# Tuning a minibinder against a bacterial sulfur carrier

A tyrosine sits at the end of a strand in the bacterial molybdopterin synthase sulfur carrier subunit, our target. Next to it runs a loop rich in polar residues, while neighboring strands present phenylalanines bordered by charged side chains. We approach this surface with a 63-residue minibinder. Every structure and binding effect described here is computed, with none measured in the lab.

Target sequence: MRVNVHFYGFVRDVVDTSRIAIETSQDISVRELLDLASKRFGEALRERLLSGSGELQANVRVFVGEDETASLETPISDGQNGSTEVKVFVLSATAGG

Starting binder: QFPSPDEELRATIWAFYKLVKKGTITEEDREVFKRIFRANEKRAYELASPEQRKLIKKLLEEN

Backbone model:
Amino acid sequence: MRVNVHFYGFVRDVVDTSRIAIETSQDISVRELLDLASKRFGEALRERLLSGSGELQANVRVFVGEDETASLETPISDGQNGSTEVKVFVLSATAGG
Amino acid sequence: QFPSPDEELRATIWAFYKLVKKGTITEEDREVFKRIFRANEKRAYELASPEQRKLIKKLLEEN
Repeated sequence: MRVNVHFYGFVRDVVDTSRIAIETSQDISVRELLDLASKRFGEALRERLLSGSGELQANVRVFVGEDETASLETPISDGQNGSTEVKVFVLSATAGG
Repeated sequence: QFPSPDEELRATIWAFYKLVKKGTITEEDREVFKRIFRANEKRAYELASPEQRKLIKKLLEEN
């Protein structure tokens, strides 16, 4: 399975590119996807996307294909072509600020 | 590799539309989108579909 991840919004200081591809041999959750992205770009990205308790920050929205999800446990399933598009929006500079 | 300003704005319009249609948009989201669309009003209307434009207009008229 190939997941194409697109970052939008307030991310330029925590990623070096706004588009990455993650290939996995098994299904992963949104949580696992964000963990992989954070390992690639560093803890600053993790802190931008996740709270200290590991929940999505209030100003972050994740779309798997056309569907918005607030749950990190949402499974990412194959698209019809064996790939899935995930969009991650950081809508403001700080969560709830 | 980062999106162009138009790609970024188009994606923002798309996200706004999806959140409104699903009914998951918060008041905090609405304030963020208002700020973005006011700062980019002419271009947002040019890039938006007719359906998207209706929602943007409604959002901006709430002030």

The binder's N-terminal loop lies along target residues R12 to S18. Its first helix crosses the target's Y8, F63 and F89, and its second meets the target's R61 and L91. Each design is made from the baseline, meaning the best binder so far, and compared with it.

## Design 1: E8Y

Binder E8, in helix 1, rests against target Y8 and hydrogen bonds to the backbone of target G9. Should the binder carry E8Y, its affinity is predicted to fall.

The new tyrosine touches both target residues but makes no such hydrogen bond. That suggests the glutamate's polar link is worth more here than a ring's extra surface.

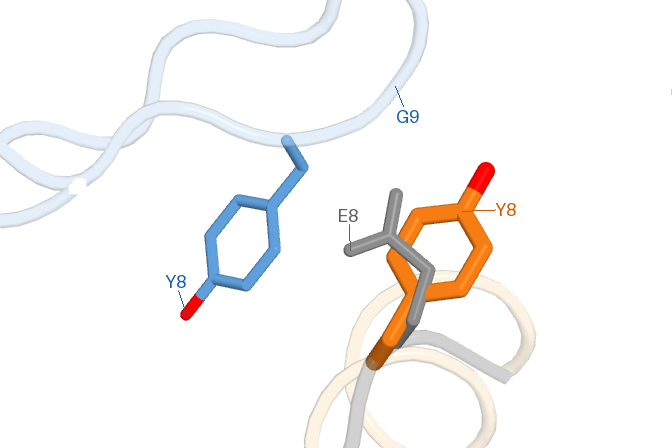
E8Y beside target Y8 and G9, with the old side chain in gray, the new one in orange and target residues in blue. Throughout, dashed lines are the polar contacts of just the one model drawn; the description keeps to bonds found in a majority of the models.

## Design 2: A11E

A11, a turn further along helix 1, sits against target Y8 and F89. The A11E form is expected to grip the target about as tightly, so the baseline stays.

The glutamate keeps both contacts and adds a salt bridge to target K87. The cost of stripping water from a charge beside aromatic rings may cancel that gain.

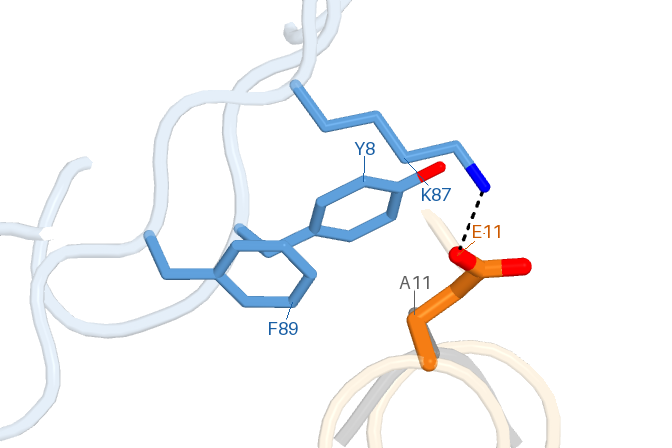
A11E with target Y8, K87 and F89.

## Design 3: F33K

In helix 2, F33 leans on target L91. In the model, F33K appears severely detrimental to binding.

The lysine only grazes that leucine. A flexible, charged side chain is probably a poor substitute for the hydrophobic ring, which may also support the binder's own fold.

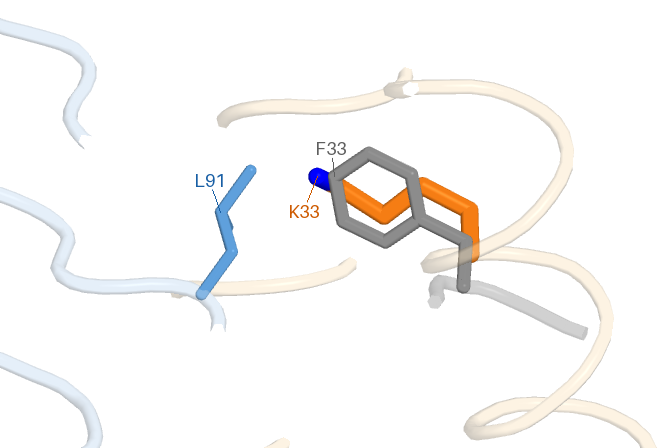
F33K next to target L91.

## Design 4: D29Y

D29, also in helix 2, forms a salt bridge with target R61. The predicted change in binding for D29Y is a decrease.

The tyrosine contacts target R61 and L91, and hydrogen bonds to that arginine and to the backbone of target A58. These additions apparently cannot replace the attraction between opposite charges.

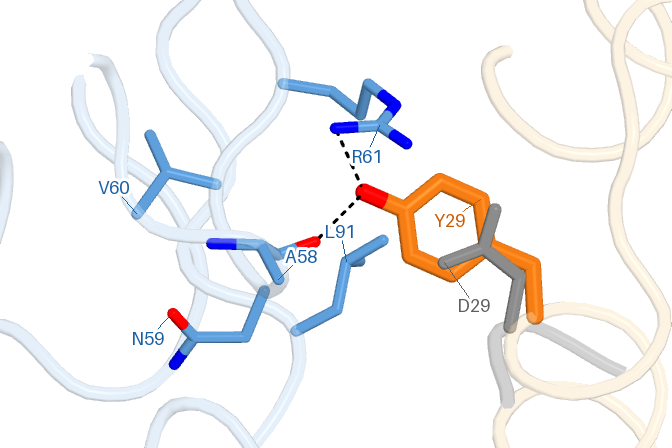
D29Y among target A58, N59, V60, R61 and L91.

## Design 5: K18S

Binder K18, in helix 1, lies against target F63 and pairs its charge with target E66. For K18S, the model reports impaired binding.

The serine still touches the phenylalanine, but it is short and neutral. The missing salt bridge is the likely cost.

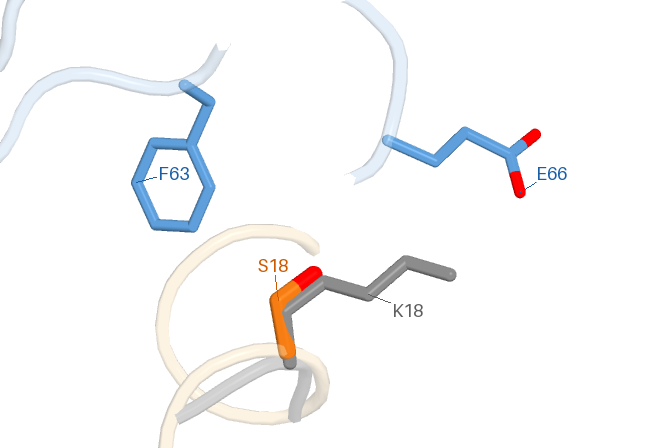
K18S with target F63 and E66.

## Design 6: P3Q, A15D and F33M

In the binder's loop, P3 touches target Y8 and S18, and its backbone hydrogen bonds to target R12. A15 in helix 1 meets target F63 and F89, and F33 meets target L91. Should the binder carry P3Q, A15D and F33M, its predicted affinity drops sharply.

The model finds no reliable placement for this binder, so there are no new contacts to read. A charge pressed against phenylalanines is a plausible problem, but the mutations cannot be separated.

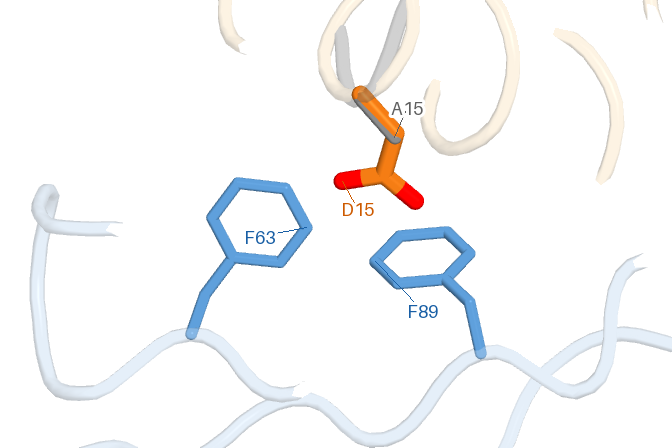
A15D near target F63 and F89, with the variant laid onto the baseline's pose.

## Design 7: Q1T, W14K and D29Y

The backbone of binder Q1 hydrogen bonds to target T17 and S18. W14 in helix 1 spans target F63, E66, K87 and F89, while D29 pairs with target R61. The form with Q1T, W14K and D29Y is predicted to grip far less tightly.

Where it sits is uncertain. D29Y is already unfavorable alone, and removing the broad tryptophan ring may add to the damage.

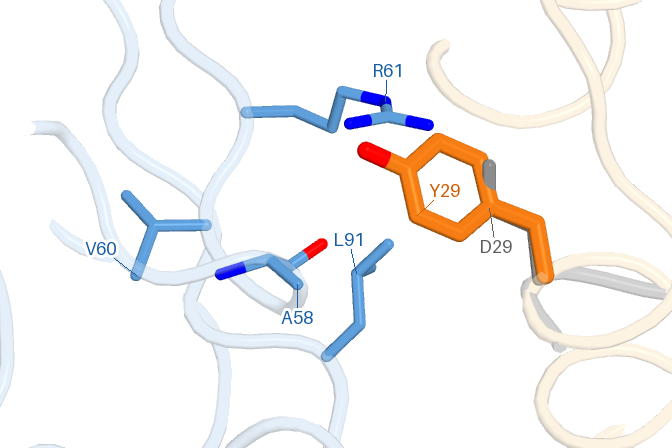
D29Y near target A58, V60, R61 and L91, with the variant superimposed on the baseline's pose.

## Design 8: F2L

Binder F2 nestles against the target loop at R12, V15, D16, T17 and S18. F2L appears strongly detrimental to computed binding.

The leucine reaches only target R12, and neighboring binder P3 loses its contact with target Y8 and its hydrogen bond to target R12. A shorter, branched side chain may seat the whole N-terminus poorly.

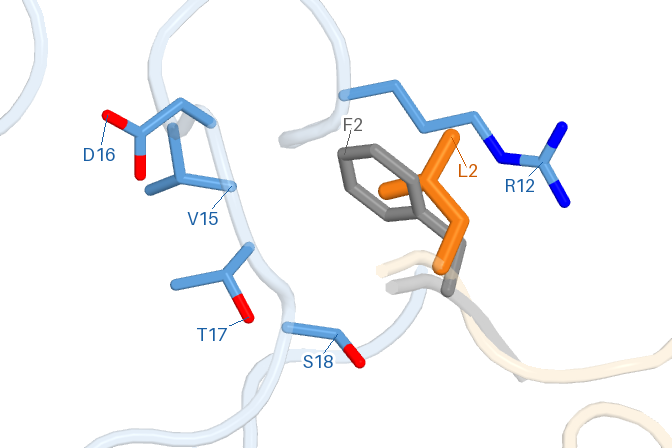
F2L against target R12, V15, D16, T17 and S18.

## Design 9: Q1F, E8V and A11G

Q1 holds target T17 and S18 through its backbone, E8 engages target Y8 and G9, and A11 touches target Y8 and F89. With Q1F, E8V and A11G, the computed change in binding is a large decrease.

No trustworthy bound arrangement emerges. Valine cannot make glutamate's side-chain hydrogen bond, and glycine tends to loosen helices, so several causes are possible.

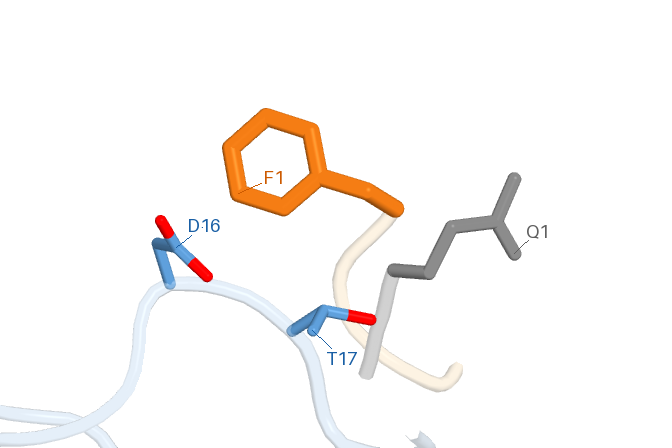
Q1F beside target D16 and T17.

## Design 10: D29W

This mutation replaces D29, the salt-bridge partner of target R61, with tryptophan. The model predicts impaired binding for D29W.

The ring spreads across target N59, V60, R61 and L91 and hydrogen bonds to the backbone of target A58. As with tyrosine, broader contact seems a poor trade for the negative charge.

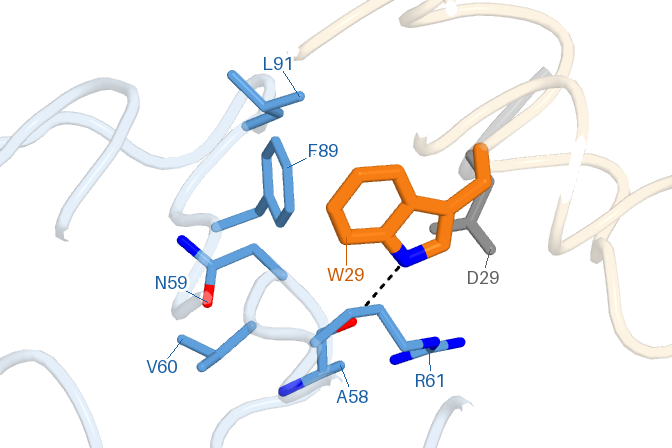
D29W among target A58, N59, V60, R61, F89 and L91.

## Design 11: F2L, A11G and K22N

F2 lies along the target loop, A11 meets target Y8 and F89, and K22 in helix 1 just brushes target E68. Should the binder carry F2L, A11G and K22N, its affinity is expected to fall steeply.

The asparagine hydrogen bonds to target E68, but the leucine finds no lasting contact and the glycine hardly reaches the rings. Binder Q1 also loses backbone hydrogen bonds to the target loop. Given its effect alone, F2L could explain much of this.

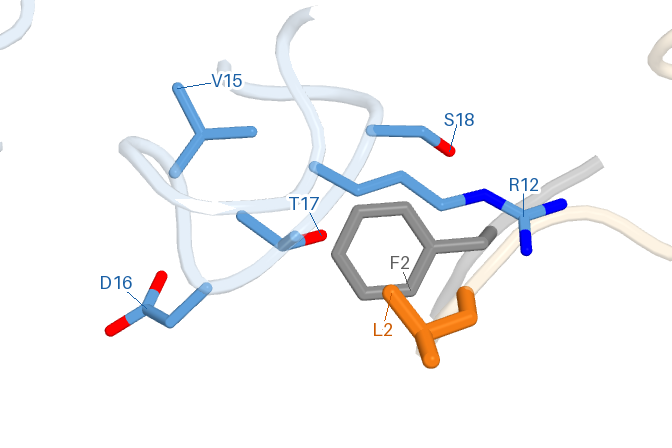
F2L with target R12, V15, D16, T17 and S18.

## Design 12: K18F

Binder K18 offers a hydrocarbon stem to target F63 and a charge to target E66. The K18F form grips far less tightly in the model.

The new ring touches target E66 but loses both the salt bridge and the contact with target F63. Binder L19 also parts from target E68. Together with K18S, this points to a need for a long, positive side chain.

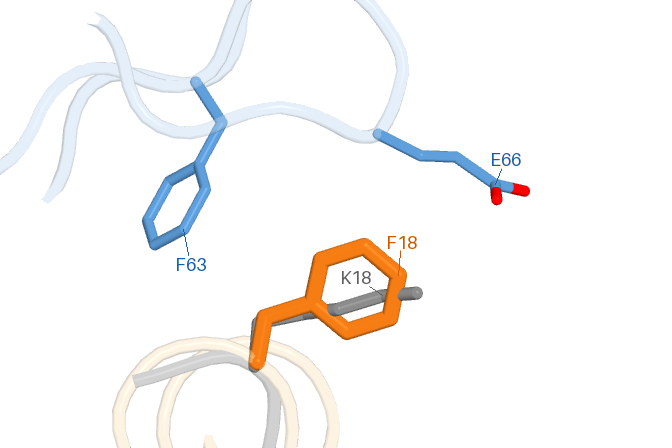
K18F beside target F63 and E66.

## Design 13: Q1E, E8K and A15L

Q1 bonds to target T17 and S18, E8 meets target Y8 and G9, and A15 faces target F63 and F89. Together, Q1E, E8K and A15L appear highly detrimental to predicted binding.

Position 1 keeps its backbone bonds, and the leucine adds contact with target L91. The lysine, however, loses the bond to target G9 and sits near the positive target R12, while binder P3 loses its hold. Charge repulsion is a reasonable suspect, though it is not tested alone.

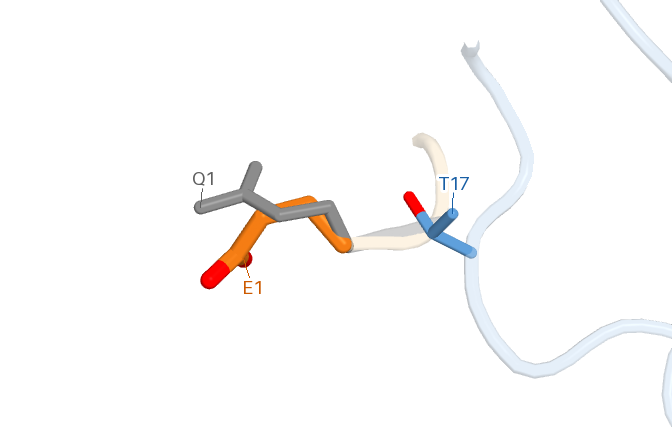
Q1E next to target T17.

## Design 14: P3N

Binder P3 rests on target Y8 and S18, with a backbone hydrogen bond to target R12. The predicted change in binding for P3N is an increase, and this design becomes the baseline.

The asparagine keeps those contacts and hydrogen bonds to the backbone of target F7. Its own backbone also bonds to target S18, although binder Q1 and F2 each give up a contact there. The gain plausibly comes from polar links that proline, lacking a hydrogen bond donor, cannot offer.

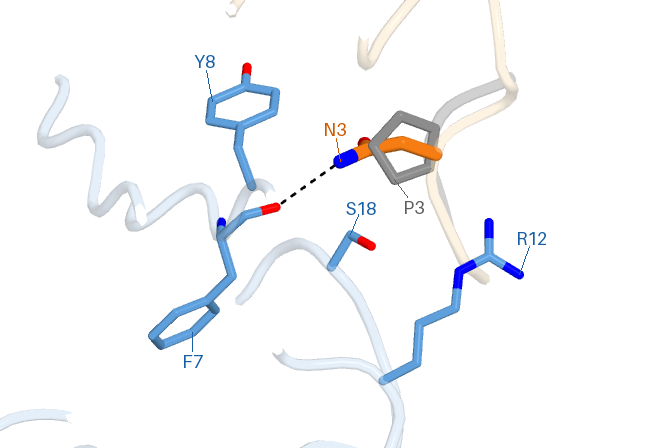
P3N with target F7, Y8, R12 and S18.

## Design 15: F2M

With N3 in place, binder F2 touches target R12, V15, D16 and T17. For F2M, the model reports essentially unaltered binding, and the baseline keeps its phenylalanine.

Methionine touches only target R12 and T17. Its longer, unbranched chain may fit where leucine does not, or binder N3 may now steady the loop.

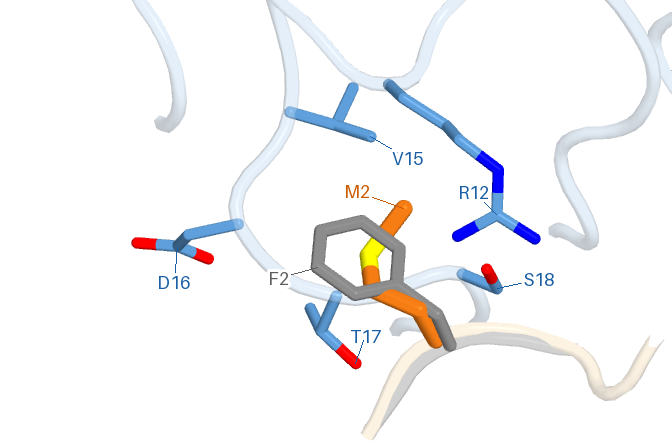
F2M against target R12, V15, D16, T17 and S18.

## Design 16: F2M, A15L and D29E

F2 lines the target loop, A15 sits on target F63 and F89, and D29 pairs with target R61. Should the binder carry F2M, A15L and D29E, its affinity is predicted to rise. All three join P3N in the baseline.

The methionine touches target R12, V15 and T17. The leucine and glutamate keep their predecessors' partners, and both extend to target L91. Elsewhere, binder K18 gains a hydrogen bond to the backbone of target E66, while binder L19 leaves target F63 and hydrogen bonds to target E68 disappear. Since F2M alone changes little, fuller packing around target L91 is a likely explanation, though no single mutation can claim it.

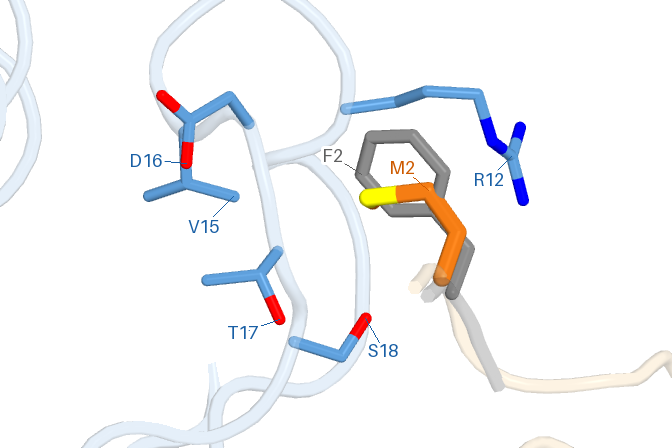
F2M alongside target R12, V15, D16, T17 and S18.

## Design 17: Q1S

Binder Q1 still hydrogen bonds to target T17 and S18. The Q1S form is expected to grip about as tightly, and it is not carried forward.

Serine makes the same bonds. They come from the binder's backbone, which probably explains why the side chain matters little.

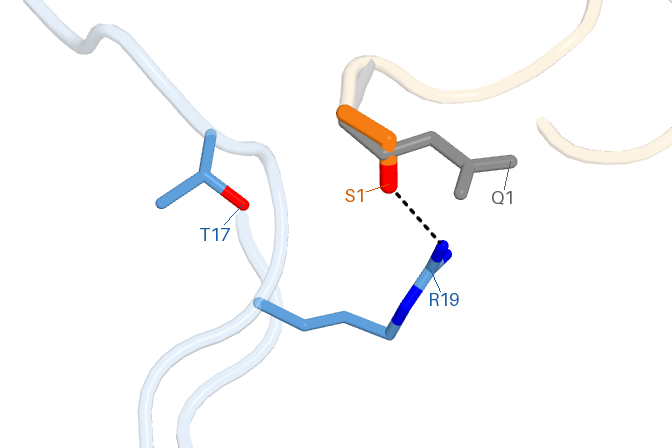
Q1S near target T17 and R19.

## Design 18: E8D, A11I and E29D

E8 engages target Y8 and G9, A11 touches target Y8 and F89, and E29 reaches target R61 and L91. The combination of E8D, A11I and E29D appears very detrimental to modelled binding.

Binder D8 loses the bond to target G9 and only skims target Y8, while binder N3 loses its bond to target F7. The isoleucine keeps alanine's partners, and D29 keeps the salt bridge but leaves target L91. The shorter acids may lack reach, or the isoleucine may shift the helix.

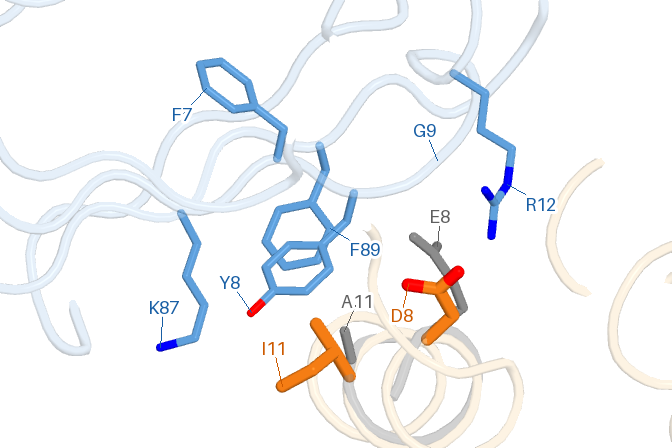
A11I and E8D among target F7, Y8, G9, R12, K87 and F89.

## Design 19: A11P

Binder A11 lies in helix 1 against target Y8 and F89. The computed change in binding for A11P is negligible, so the baseline stands.

Proline touches the same rings. It often disrupts helices, and the contacts alone do not explain why it is tolerated here.

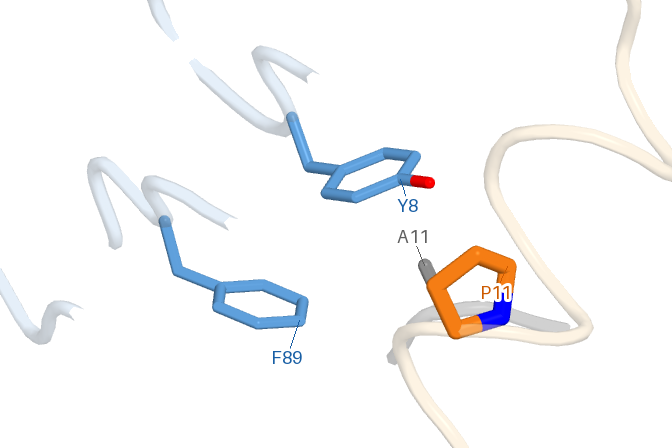
A11P with target Y8 and F89.

## What this target wants

The best binder is design 16, which carries F2M, P3N, A15L and D29E. It is predicted to bind far better than the starting binder, and its interface is modelled with confidence.

Final binder: QMNSPDEELRATIWLFYKLVKKGTITEEEREVFKRIFRANEKRAYELASPEQRKLIKKLLEEN

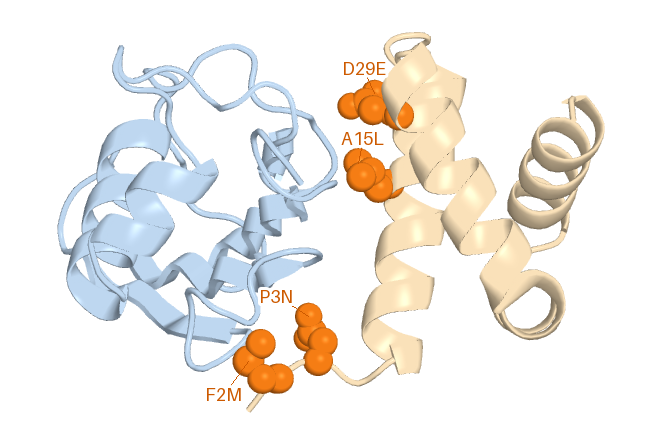
The final complex, with the target in pale blue, the binder in pale orange and side chains that differ from the start as orange spheres.

At the binder's N-terminus, the predictions favor backbone hydrogen bonds from position 1, phenylalanine or methionine at 2, and asparagine at 3 to reach the backbone of target F7.

Along helix 1, they favor glutamate at 8 for target G9 and lysine at 18 for target E66. Between these, W14 and L15 give hydrophobic cover to target F63 and F89, though neither position is tested alone. Position 11 accepts alanine, glutamate or proline. In helix 2, they favor an acid at 29 facing target R61, with glutamate in the best combination. F33 also looks worth keeping, although it is not among the final design's clear contacts.

The predictions argue against leucine at binder position 2, lysine at 33, and aromatic replacements for the charged residues at 8, 18 and 29. They favor adding packing while keeping the salt bridges to target R61 and E66 intact.